# An antibody Fv against Bacillus HPr, one step at a time

The surface covered by this antibody lay on the β-sheet of an HPr family phosphocarrier protein from Bacillus. It ran across the face of the sheet, around the N-terminal strand and onto a neighbouring helix, mixing nonpolar patches with charged side chains.

Here is the target: MIEKQYTIIASTGFARAATLLVRAACKFHSHVFLLHQKKCVNLKNPPKSLIDVMSLGITPGTHIQIRAEGIDEEQALQTIENQVGRSGFIDSS

And here is the starting Fv: VH: QVQLVQSGAEVKKPGSSVKVSCKASGYSFTRARISWVRQAPGQGLEYLGIIDPFIGSINYNEKFKGRVTITADKSTSTAYMELSSLRSEDTAVYYCARTDVITLGTKNYKMVWGQGTMVTVSS VL: DVVMTQSPLSLPVTLGQPASISCRSSQSVLGSLGRNRLYWFQQRPGQSPRRLIYEASNRDSGVPDRFSGSGSGTDFTLKISRVEAEDVGVYYCMQSFQSQYTFGQGTKLEIK

Structure prediction before any mutation:
């Protein structure tokens, strides 16, 4: 099981970032979760995953963690970081 | 301040069950996993299983063939390990341990162990 | 299952001398991001185990500098540069690459 913490950047298109998260997570065998303020969302259960991410009330300057568990957990986390970082939603540095 | 406090020693008869508790304090219970490890007298360490209380994921050592059940109660920050159909070979000290996830790009975490629970299985 | 094999199983050492413990896995424990899923534990007599090294080479907080881990893939080494009396105990390697975590047999370190 592997995770990384990210800082949320003020960006437009939060619904787009949520879509990218869910789509990227669904490409892997691993279980993938988004953690925010002690709430947990399963990213591999669309369309519910999208609704749940949008309902977290994530604001700029706060933190999230992405947690992955499975045979391809490292690839899953790396892909999610790359795709969501390109959207400007997180600080992936 | 991170502590894992286990339930007390138990003496059991063959064929019965034992349930060991592990109460966590000093951290957010859902931030880390709880693993279970046992050690028979004079023997090495043996993995029993692990639970992620946040996502509800559980992995067991197949050696125990469904005799082991691991659960967690988030409201009490307590993990449990139940071993059924006890045999004399199950006489051991049972440990819980806080097993953090591998966290990329951040600081080292410290693994914390419970004090151990002696389970003696005798006729 | 990944079989973890330690050598030696018994290690008598003179105080102040170096000690070296080998751990070999039956298959690679190196993850795709270059992280070795290999850990070292110390168990002093009558105590709970203590993690010394995580991911093959990183010391846990509070672990003295005389402990170091090295290796990658299938071959790993724990070294103690100068053995002290408090280092007496049993040392275990463990892999977490497979969901079925496994320990080595243990290496008992004793002072001659």
């Amino acid at each position: 099981m592997i995770e990384k913490q990210y800082t949320i950047i003020a960006s437009t298109g939060f619904a787009r970032a949520a879509t990218l998260l869910v789509r990227a997570a669904c490409k892997f065998h691993s279980h993938v979760f988004l953690l925010h303020q002690k709430k947990c969302v399963n990213l591999k259960n669309p369309p519910k995953s999208l609704i749940d991410v949008m309902s977290l009330g994530i604001t700029p300057g706060t933190h999230i963690q992405i947690r992955a568990e499975g045979i391809d957990e490292e690839q899953a986390l790396q892909t999610i970081e790359n795709q969501v970082g390109r959207s400007g939603f997180i600080d992936s540095s | 301040q991170v502590q894992l406090v286990q339930s007390g020693a138990e003496v059991k008869k063959p064929g019965s069950s034992v349930k060991v508790s592990c109460k966590a304090s000093g951290y957010s219970f859902t931030r880390a996993r709880i693993s279970w490890v046992r050690q028979a007298p004079g023997q090495g360490l043996e993995y029993l299983g692990i639970i992620d209380p946040f996502i509800g994921s559980i992995n067991y050592n197949e050696k125990f063939k469904g005799r082991v059940t691991i659960t967690a109660d988030k409201s009490t920050s307590t993990a449990y390990m139940e071993l059924s159909s006890l045999r004399s070979e199950d006489t051991a000290v049972y440990y819980c341990a806080r097993t953090d996830v591998i966290t990329l790009g951040t600081k080292n975490y410290k693994m914390v162990w419970g004090q151990g629970t002696m389970v003696t299985v005798s006729s | 299952d990944v079989v973890m094999t330690q050598s030696p199983l018994s290690l008598p050492v003179t105080l102040g001398q170096p000690a070296s413990i080998s751990c070999r896995s039956s298959q690679s424990v190196l993850g795709s991001l270059g992280r070795n899923r290999l850990y070292w534990f110390q168990q002093r007599p009558g105590q709970s185990p203590r993690r010394l090294i995580y991911e093959a080479s990183n010391r846990d907080s509070g672990v003295p500098d005389r402990f170091s881990g090295s290796g990658s893939g299938t071959d790993f080494t724990l070294k103690i540069s100068r053995v002290e009396a408090e280092d007496v105990g049993v040392y275990y390697c463990m892999q977490s690459f497979q969901s079925q975590y496994t320990f080595g047999q243990g290496t008992k370190l004793e002072i001659k």

Every effect described here came from a computational assessment of a predicted structure, and none was confirmed by experiment. Binder residues carry a VH or VL label, target residues carry none, and numbering runs sequentially along each chain instead of following an antibody scheme. Each step was made on the best design so far, the incumbent, and compared with it.

## CDR-L1 and the helix

We began with VL S32N. The serine made hydrogen bonds to E74 on the helix through both its backbone and its side chain. The mutation was predicted to be neutral, and the starting design remained the incumbent. Asparagine kept only the backbone bond, and elsewhere VH F54 lost touch with C40. The serine's side-chain bond apparently contributed little.

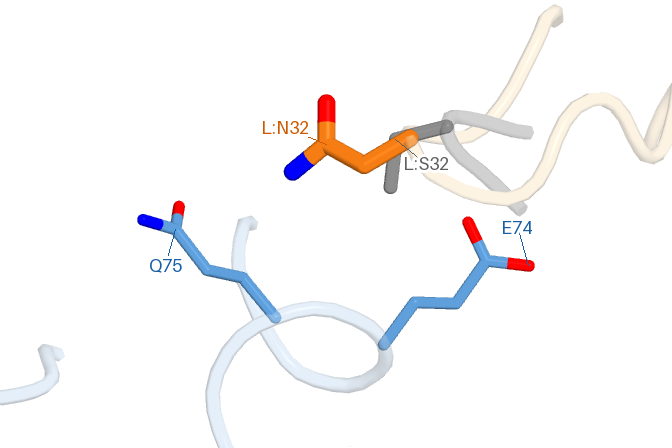
VL S32N beside E74 and Q75, with the old side chain in gray, the new one in orange and target residues in blue. Here and below, any dashes link polar atoms that lie close in one sampled model; a bond that most other predictions lack is treated as absent in the text.

Next door came VL L33R. This leucine rested against E74 and also bonded to it through its backbone. The variant ranked far lower, and no reliable bound arrangement emerged. Arginine beside a glutamate may look attractive, but the position probably suited a compact nonpolar group better than a long, charged one.

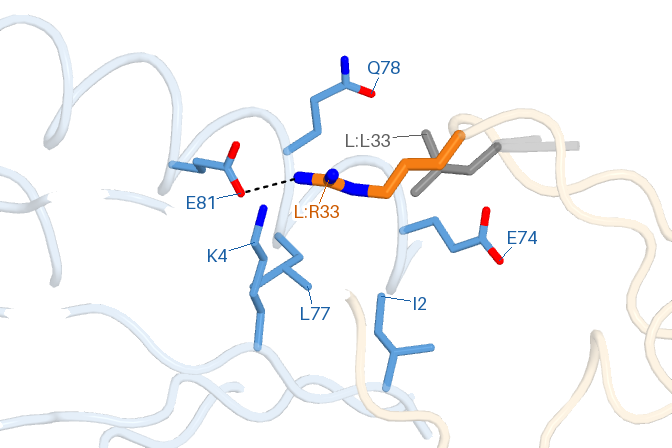
VL L33R among I2, K4, E74, L77 and Q78.

## The N-terminus and the face of the sheet

The third step was VH D52G, in CDR-H2, where the aspartate lay against M1 and formed a salt bridge with R67. The variant was expected to be a weaker binder. Its placement on the target was uncertain, but glycine has no side chain, so loss of the charge pair was a likely cause, perhaps along with a looser loop.

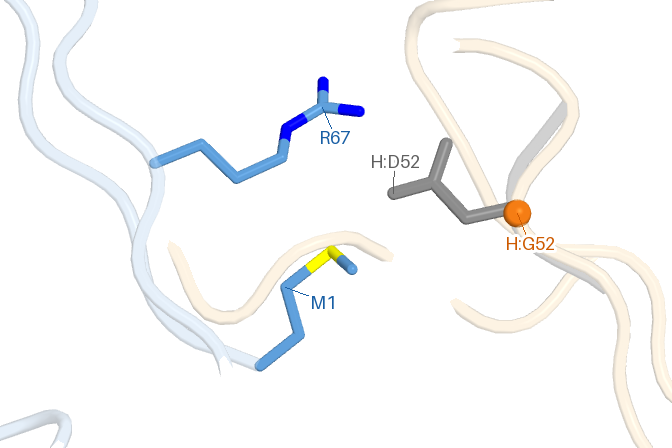
VH D52G near M1 and R67, superimposed on the earlier design's pose.

Two mutations then came together, VH F54E and VL R37K. The phenylalanine covered L35, K38, K39 and C40, while the CDR-L1 arginine formed salt bridges with E73 and E74. The pair was predicted to be severely damaging and gave no dependable complex. Glutamate may have been a poor match for a nonpolar patch, even with lysines nearby, but the two effects could not be separated.

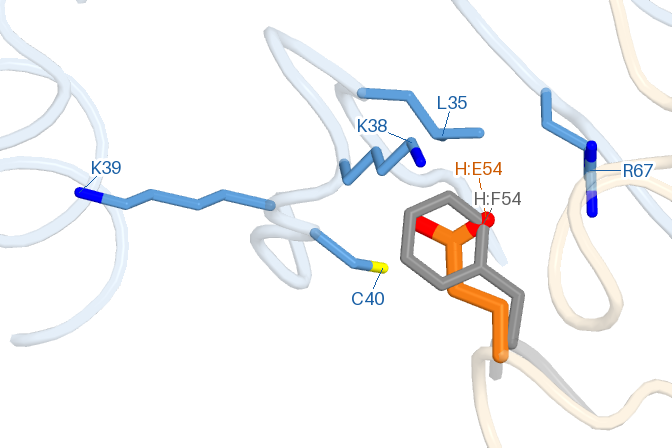
VH F54E laid onto the earlier pose, with L35, K38, K39 and C40.

With VH R33N we moved to CDR-H1 and an arginine that leaned on M1. This variant ranked far below the incumbent, and its position could not be settled. Arginine offers a long hydrocarbon stem as well as a charge, and asparagine may have been too short to reach the methionine.

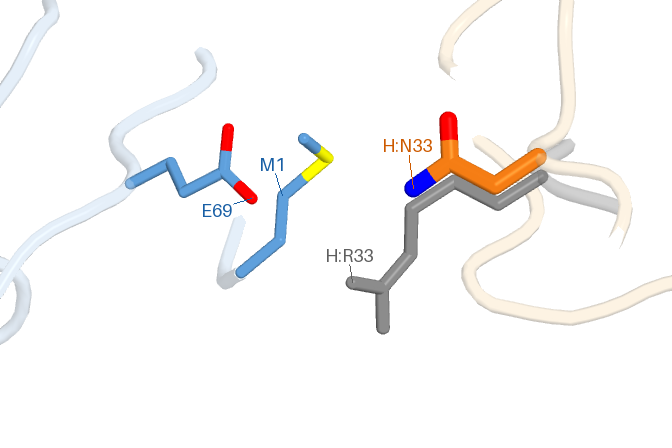
VH R33N near M1 and E69, overlaid on the earlier pose.

VH F54M returned to the phenylalanine over L35, K38, K39 and C40. The mutation was predicted to be beneficial, and this variant became the incumbent. Methionine retained L35, K38 and K39, though not C40. A flexible nonpolar chain plausibly fitted the leucine and the lysine stems more comfortably than a rigid ring did.

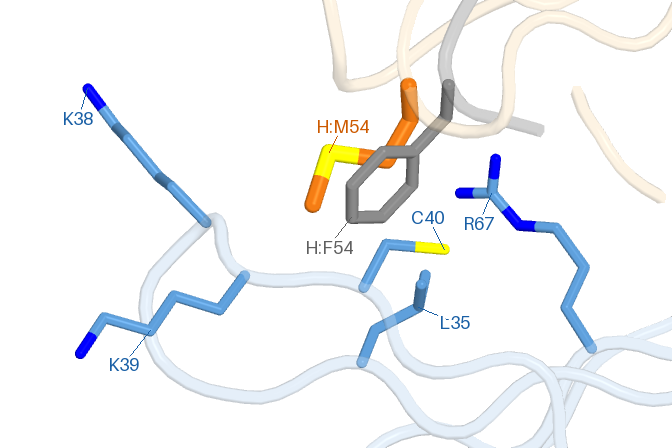
VH F54M against L35, K38, K39 and C40.

## The strands and the loop around I71

The next step combined VH S57N in CDR-H2 with VH L104M in CDR-H3. The serine was hydrogen-bonded to E69. The leucine sat among I2, K4 and L77, its backbone paired with that of E3. Together the mutations were predicted to be deleterious, and both were dropped. The new residues kept all those contacts, although VH M54 lost K39, so the contacts offered little explanation and singled out neither mutation.

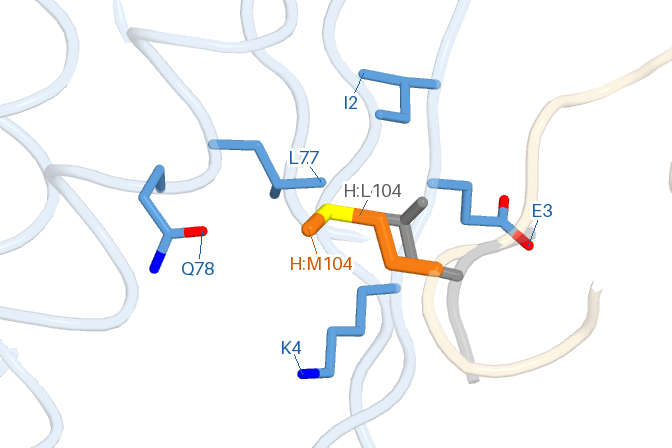
VH L104M with I2, E3, K4 and L77.

VH S28T and VL Q98L, in CDR-H1 and CDR-L3, changed residues that had no consistent contact with the target. The pair was predicted to be tolerated, ranking about level, and was not carried forward. The threonine still made no lasting contact, while the leucine reached I71. An added nonpolar contact, then, did not guarantee a better design.

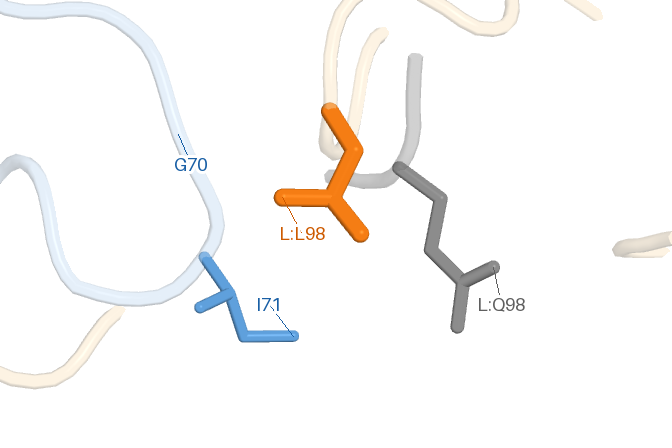
VL Q98L beside G70 and I71.

Back in CDR-H2, VH I55E replaced an isoleucine that now lay on F33 and C40. The result was expected to be a much weaker binder, with no convincing docked structure. The likely difficulty was the cost of stripping water from a carboxylate to press it against nonpolar side chains.

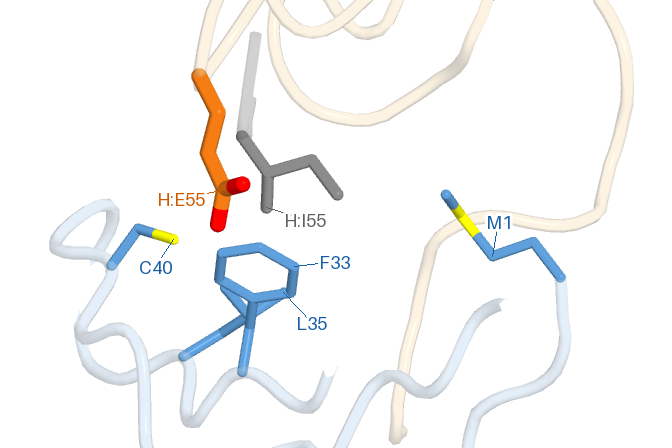
VH I55E on the earlier pose, surrounded by M1, F33, L35 and C40.

Then came VH R31F. In the starting design this CDR-H1 arginine had formed a salt bridge with E3 and a backbone hydrogen bond to R67, but in the incumbent it only grazed R67. The variant ranked far lower and could not be placed reliably. So faint a contact did not explain so large a drop; perhaps the arginine mattered for loop shape or overall charge.

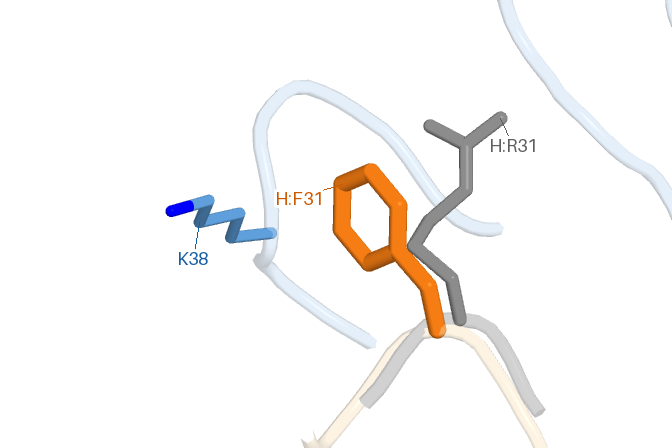
VH R31F near K38, superimposed on the earlier pose.

## CDR-H3 and CDR-H2 along the sheet

VH G105N put a side chain on a CDR-H3 glycine that had no stable contact with the target. It was predicted to be advantageous and joined VH F54M in the incumbent. The asparagine settled against K4 and Q5 and hydrogen-bonded to the Q5 backbone. VH T106 also gained Q5, while VH T103 let go of E3. The gain probably came from extending the loop's hold along the N-terminal strand.

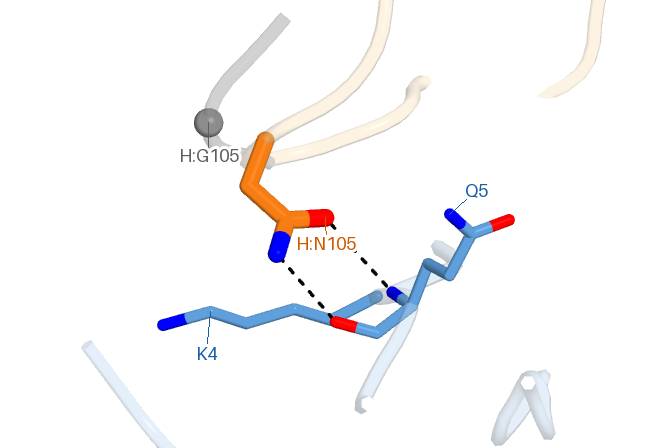
VH G105N alongside K4 and Q5.

VH I55V trimmed one carbon from the isoleucine, which at this point touched M1, F33 and C40. The variant ranked higher and took over as incumbent. Valine stayed on F33 and C40 and gave up M1. Unlike glutamate, it preserved the branched, nonpolar character, and its smaller size may have eased crowding.

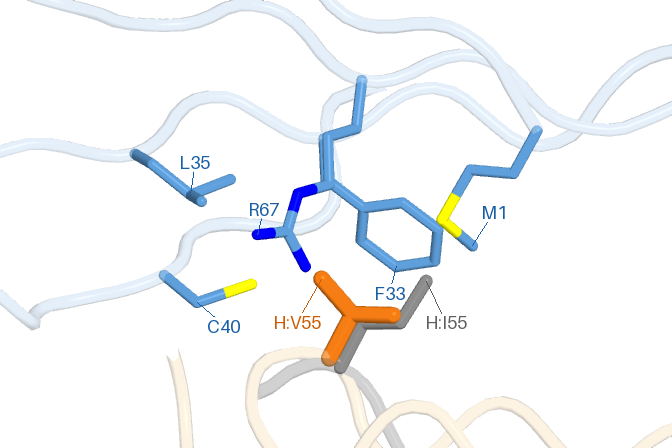
VH I55V with M1, F33, L35 and C40.

One residue earlier, VH M54D replaced the methionine lying across L35, K38 and K39. This mutation was predicted to be strongly deleterious, and it left no trustworthy complex to inspect. Here an acid was tested alone at this position. The outcome suggested that the patch rewarded nonpolar packing more than a charge complementary to its lysines.

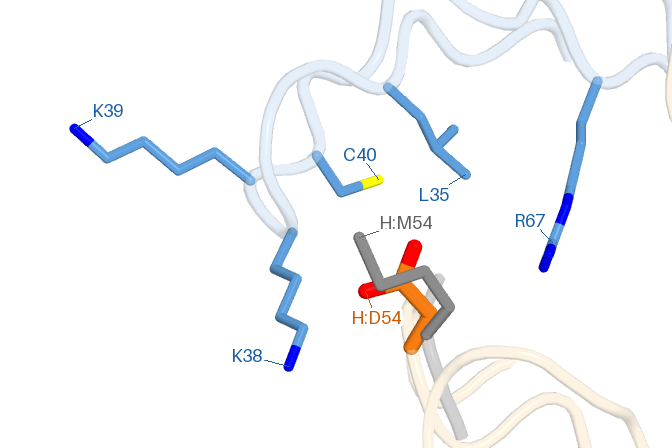
VH M54D overlaid on the earlier pose, by L35, K38, K39 and C40.

VH M54Q and VH L104K changed that same methionine along with the leucine that touched K4 and L77 and shared a backbone hydrogen bond with E3. The double mutant was expected to be a far weaker binder, and its binding geometry was unresolved. Both mutations made packing residues more polar, and the lysine may also have been repelled by K4. Either or both could have been responsible.

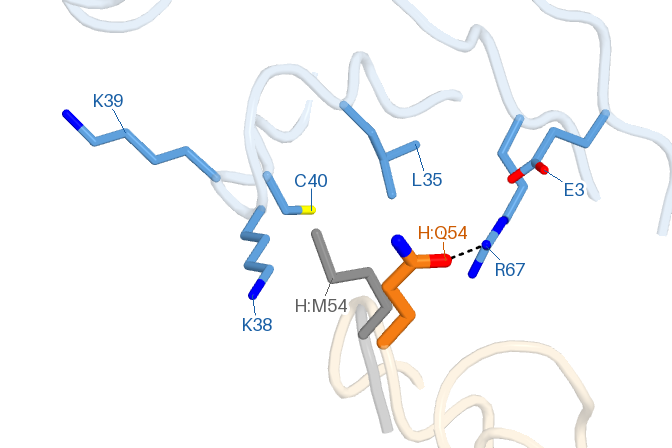
VH M54Q with L35, K38, K39, C40 and R67.

VH L104W then changed the leucine alone, from the same seat on K4, L77 and the E3 backbone. It ranked far below the incumbent. Tryptophan lay on I2 and K4, but both the L77 contact and the backbone bond to E3 were gone. The bulky ring seemed to have pried the loop away from its pairing with the strand.

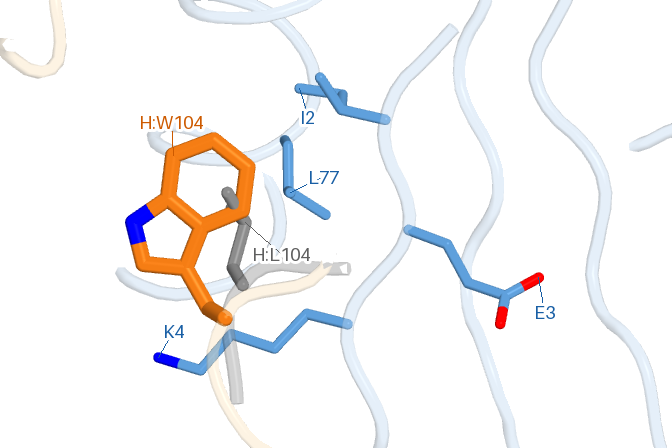
VH L104W among I2, E3, K4 and L77.

## M1 and the surrounding charges

VH R33W revisited the CDR-H1 arginine that rested on M1. The mutation was predicted to be highly damaging, and no well-defined complex resulted. Since neither a small amide nor a large aromatic had replaced it, the position probably depended on arginine's particular mix of reach, flexibility and charge.

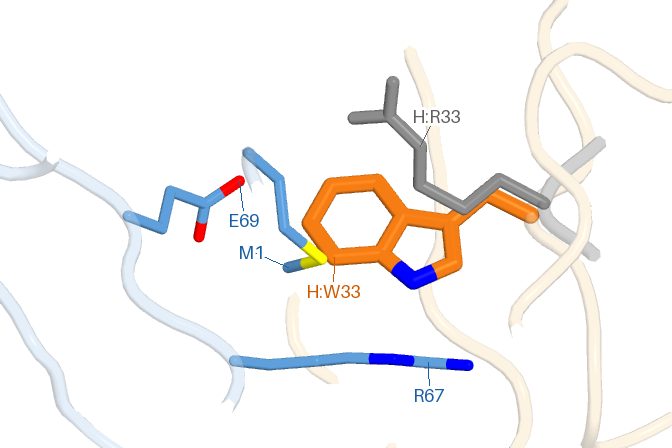
VH R33W laid onto the earlier pose, near M1, R67 and E69.

VH S57F and VH T106R arrived together. The serine was hydrogen-bonded to E69, and the threonine touched Q5. This variant was expected to be a stronger binder, and both mutations entered the incumbent. Phenylalanine spread over M1, H31 and E69, while arginine formed a salt bridge with E3, despite approaching the like-charged R67. VH N59 lost a hydrogen bond to E69. The broader packing, the new charge pair or both presumably outweighed those costs.

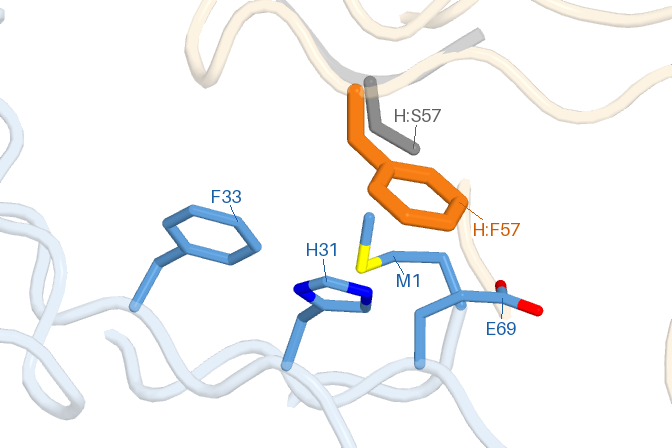
VH S57F against M1, H31, F33 and E69.

Another step paired VH D52G with VL R37K. The aspartate still touched M1 and bridged to R67, and the arginine still paired with E73 and E74. The combination ranked far lower and was not kept. Lysine preserved both salt bridges, whereas glycine held no lasting contact.

Their neighbours shifted too. VH R31 gained L35 and a backbone bond to R67, and VH R33 paired with E69, but VH M54 lost K38, VH F57 lost M1 and VH I102 lost I2. The missing aspartate was the likelier cause, since its removal alone had lowered the starting design's rank, although a cost from the lysine could not be excluded.

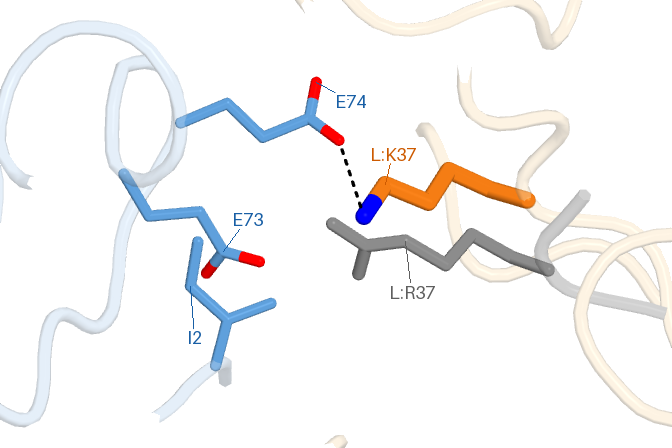
VL R37K with I2, E73 and E74.

## The whole interface

The best design overall carried VH F54M, I55V, S57F, G105N and T106R, with VL unchanged. It ranked far higher than the start, and its interface was predicted with confidence.

Here is its sequence: VH: QVQLVQSGAEVKKPGSSVKVSCKASGYSFTRARISWVRQAPGQGLEYLGIIDPMVGFINYNEKFKGRVTITADKSTSTAYMELSSLRSEDTAVYYCARTDVITLNRKNYKMVWGQGTMVTVSS VL: DVVMTQSPLSLPVTLGQPASISCRSSQSVLGSLGRNRLYWFQQRPGQSPRRLIYEASNRDSGVPDRFSGSGSGTDFTLKISRVEAEDVGVYYCMQSFQSQYTFGQGTKLEIK

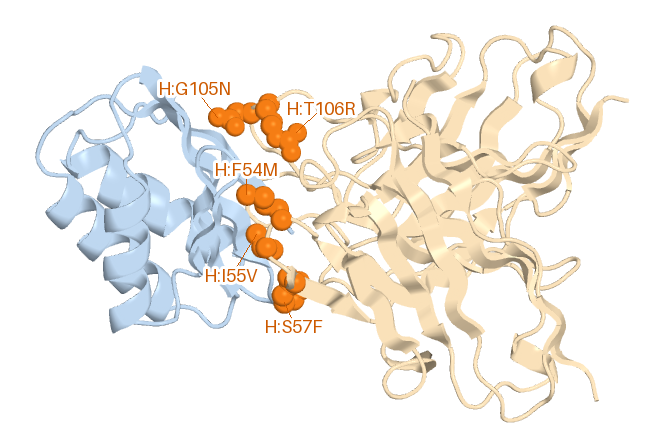
The whole final complex, with the target in pale blue, the binder in pale orange and the side chains that differ from the start as orange spheres.

So what did this target want from a binder? Along the N-terminal strand, the predictions favored backbone pairing through VH I102 and VH L104, with VH V101 packed alongside and the leucine fitted against K4 and L77. Asparagine at VH 105 extended that hold to Q5.

On the face of the sheet, they favored moderately sized nonpolar side chains: methionine at VH 54 and valine at VH 55. Phenylalanine at VH 57 and arginine at VH 106 were favored as a pair. Around M1, the preferred design kept arginine at VH 33 and aspartate at VH 52, the latter facing R67. At the helix it kept leucine at VL 33 and a positive charge at VL 37 opposite E73 and E74, while VL 32 accepted either serine or asparagine.

The predictions argued against acids at VH 54 or VH 55, tryptophan at VH 104, arginine at VL 33, glycine at VH 52, and the replacements tried for the arginines at VH 31 and VH 33. Above all, they favored keeping nonpolar packing positions nonpolar, even with an opposite charge close by on the target.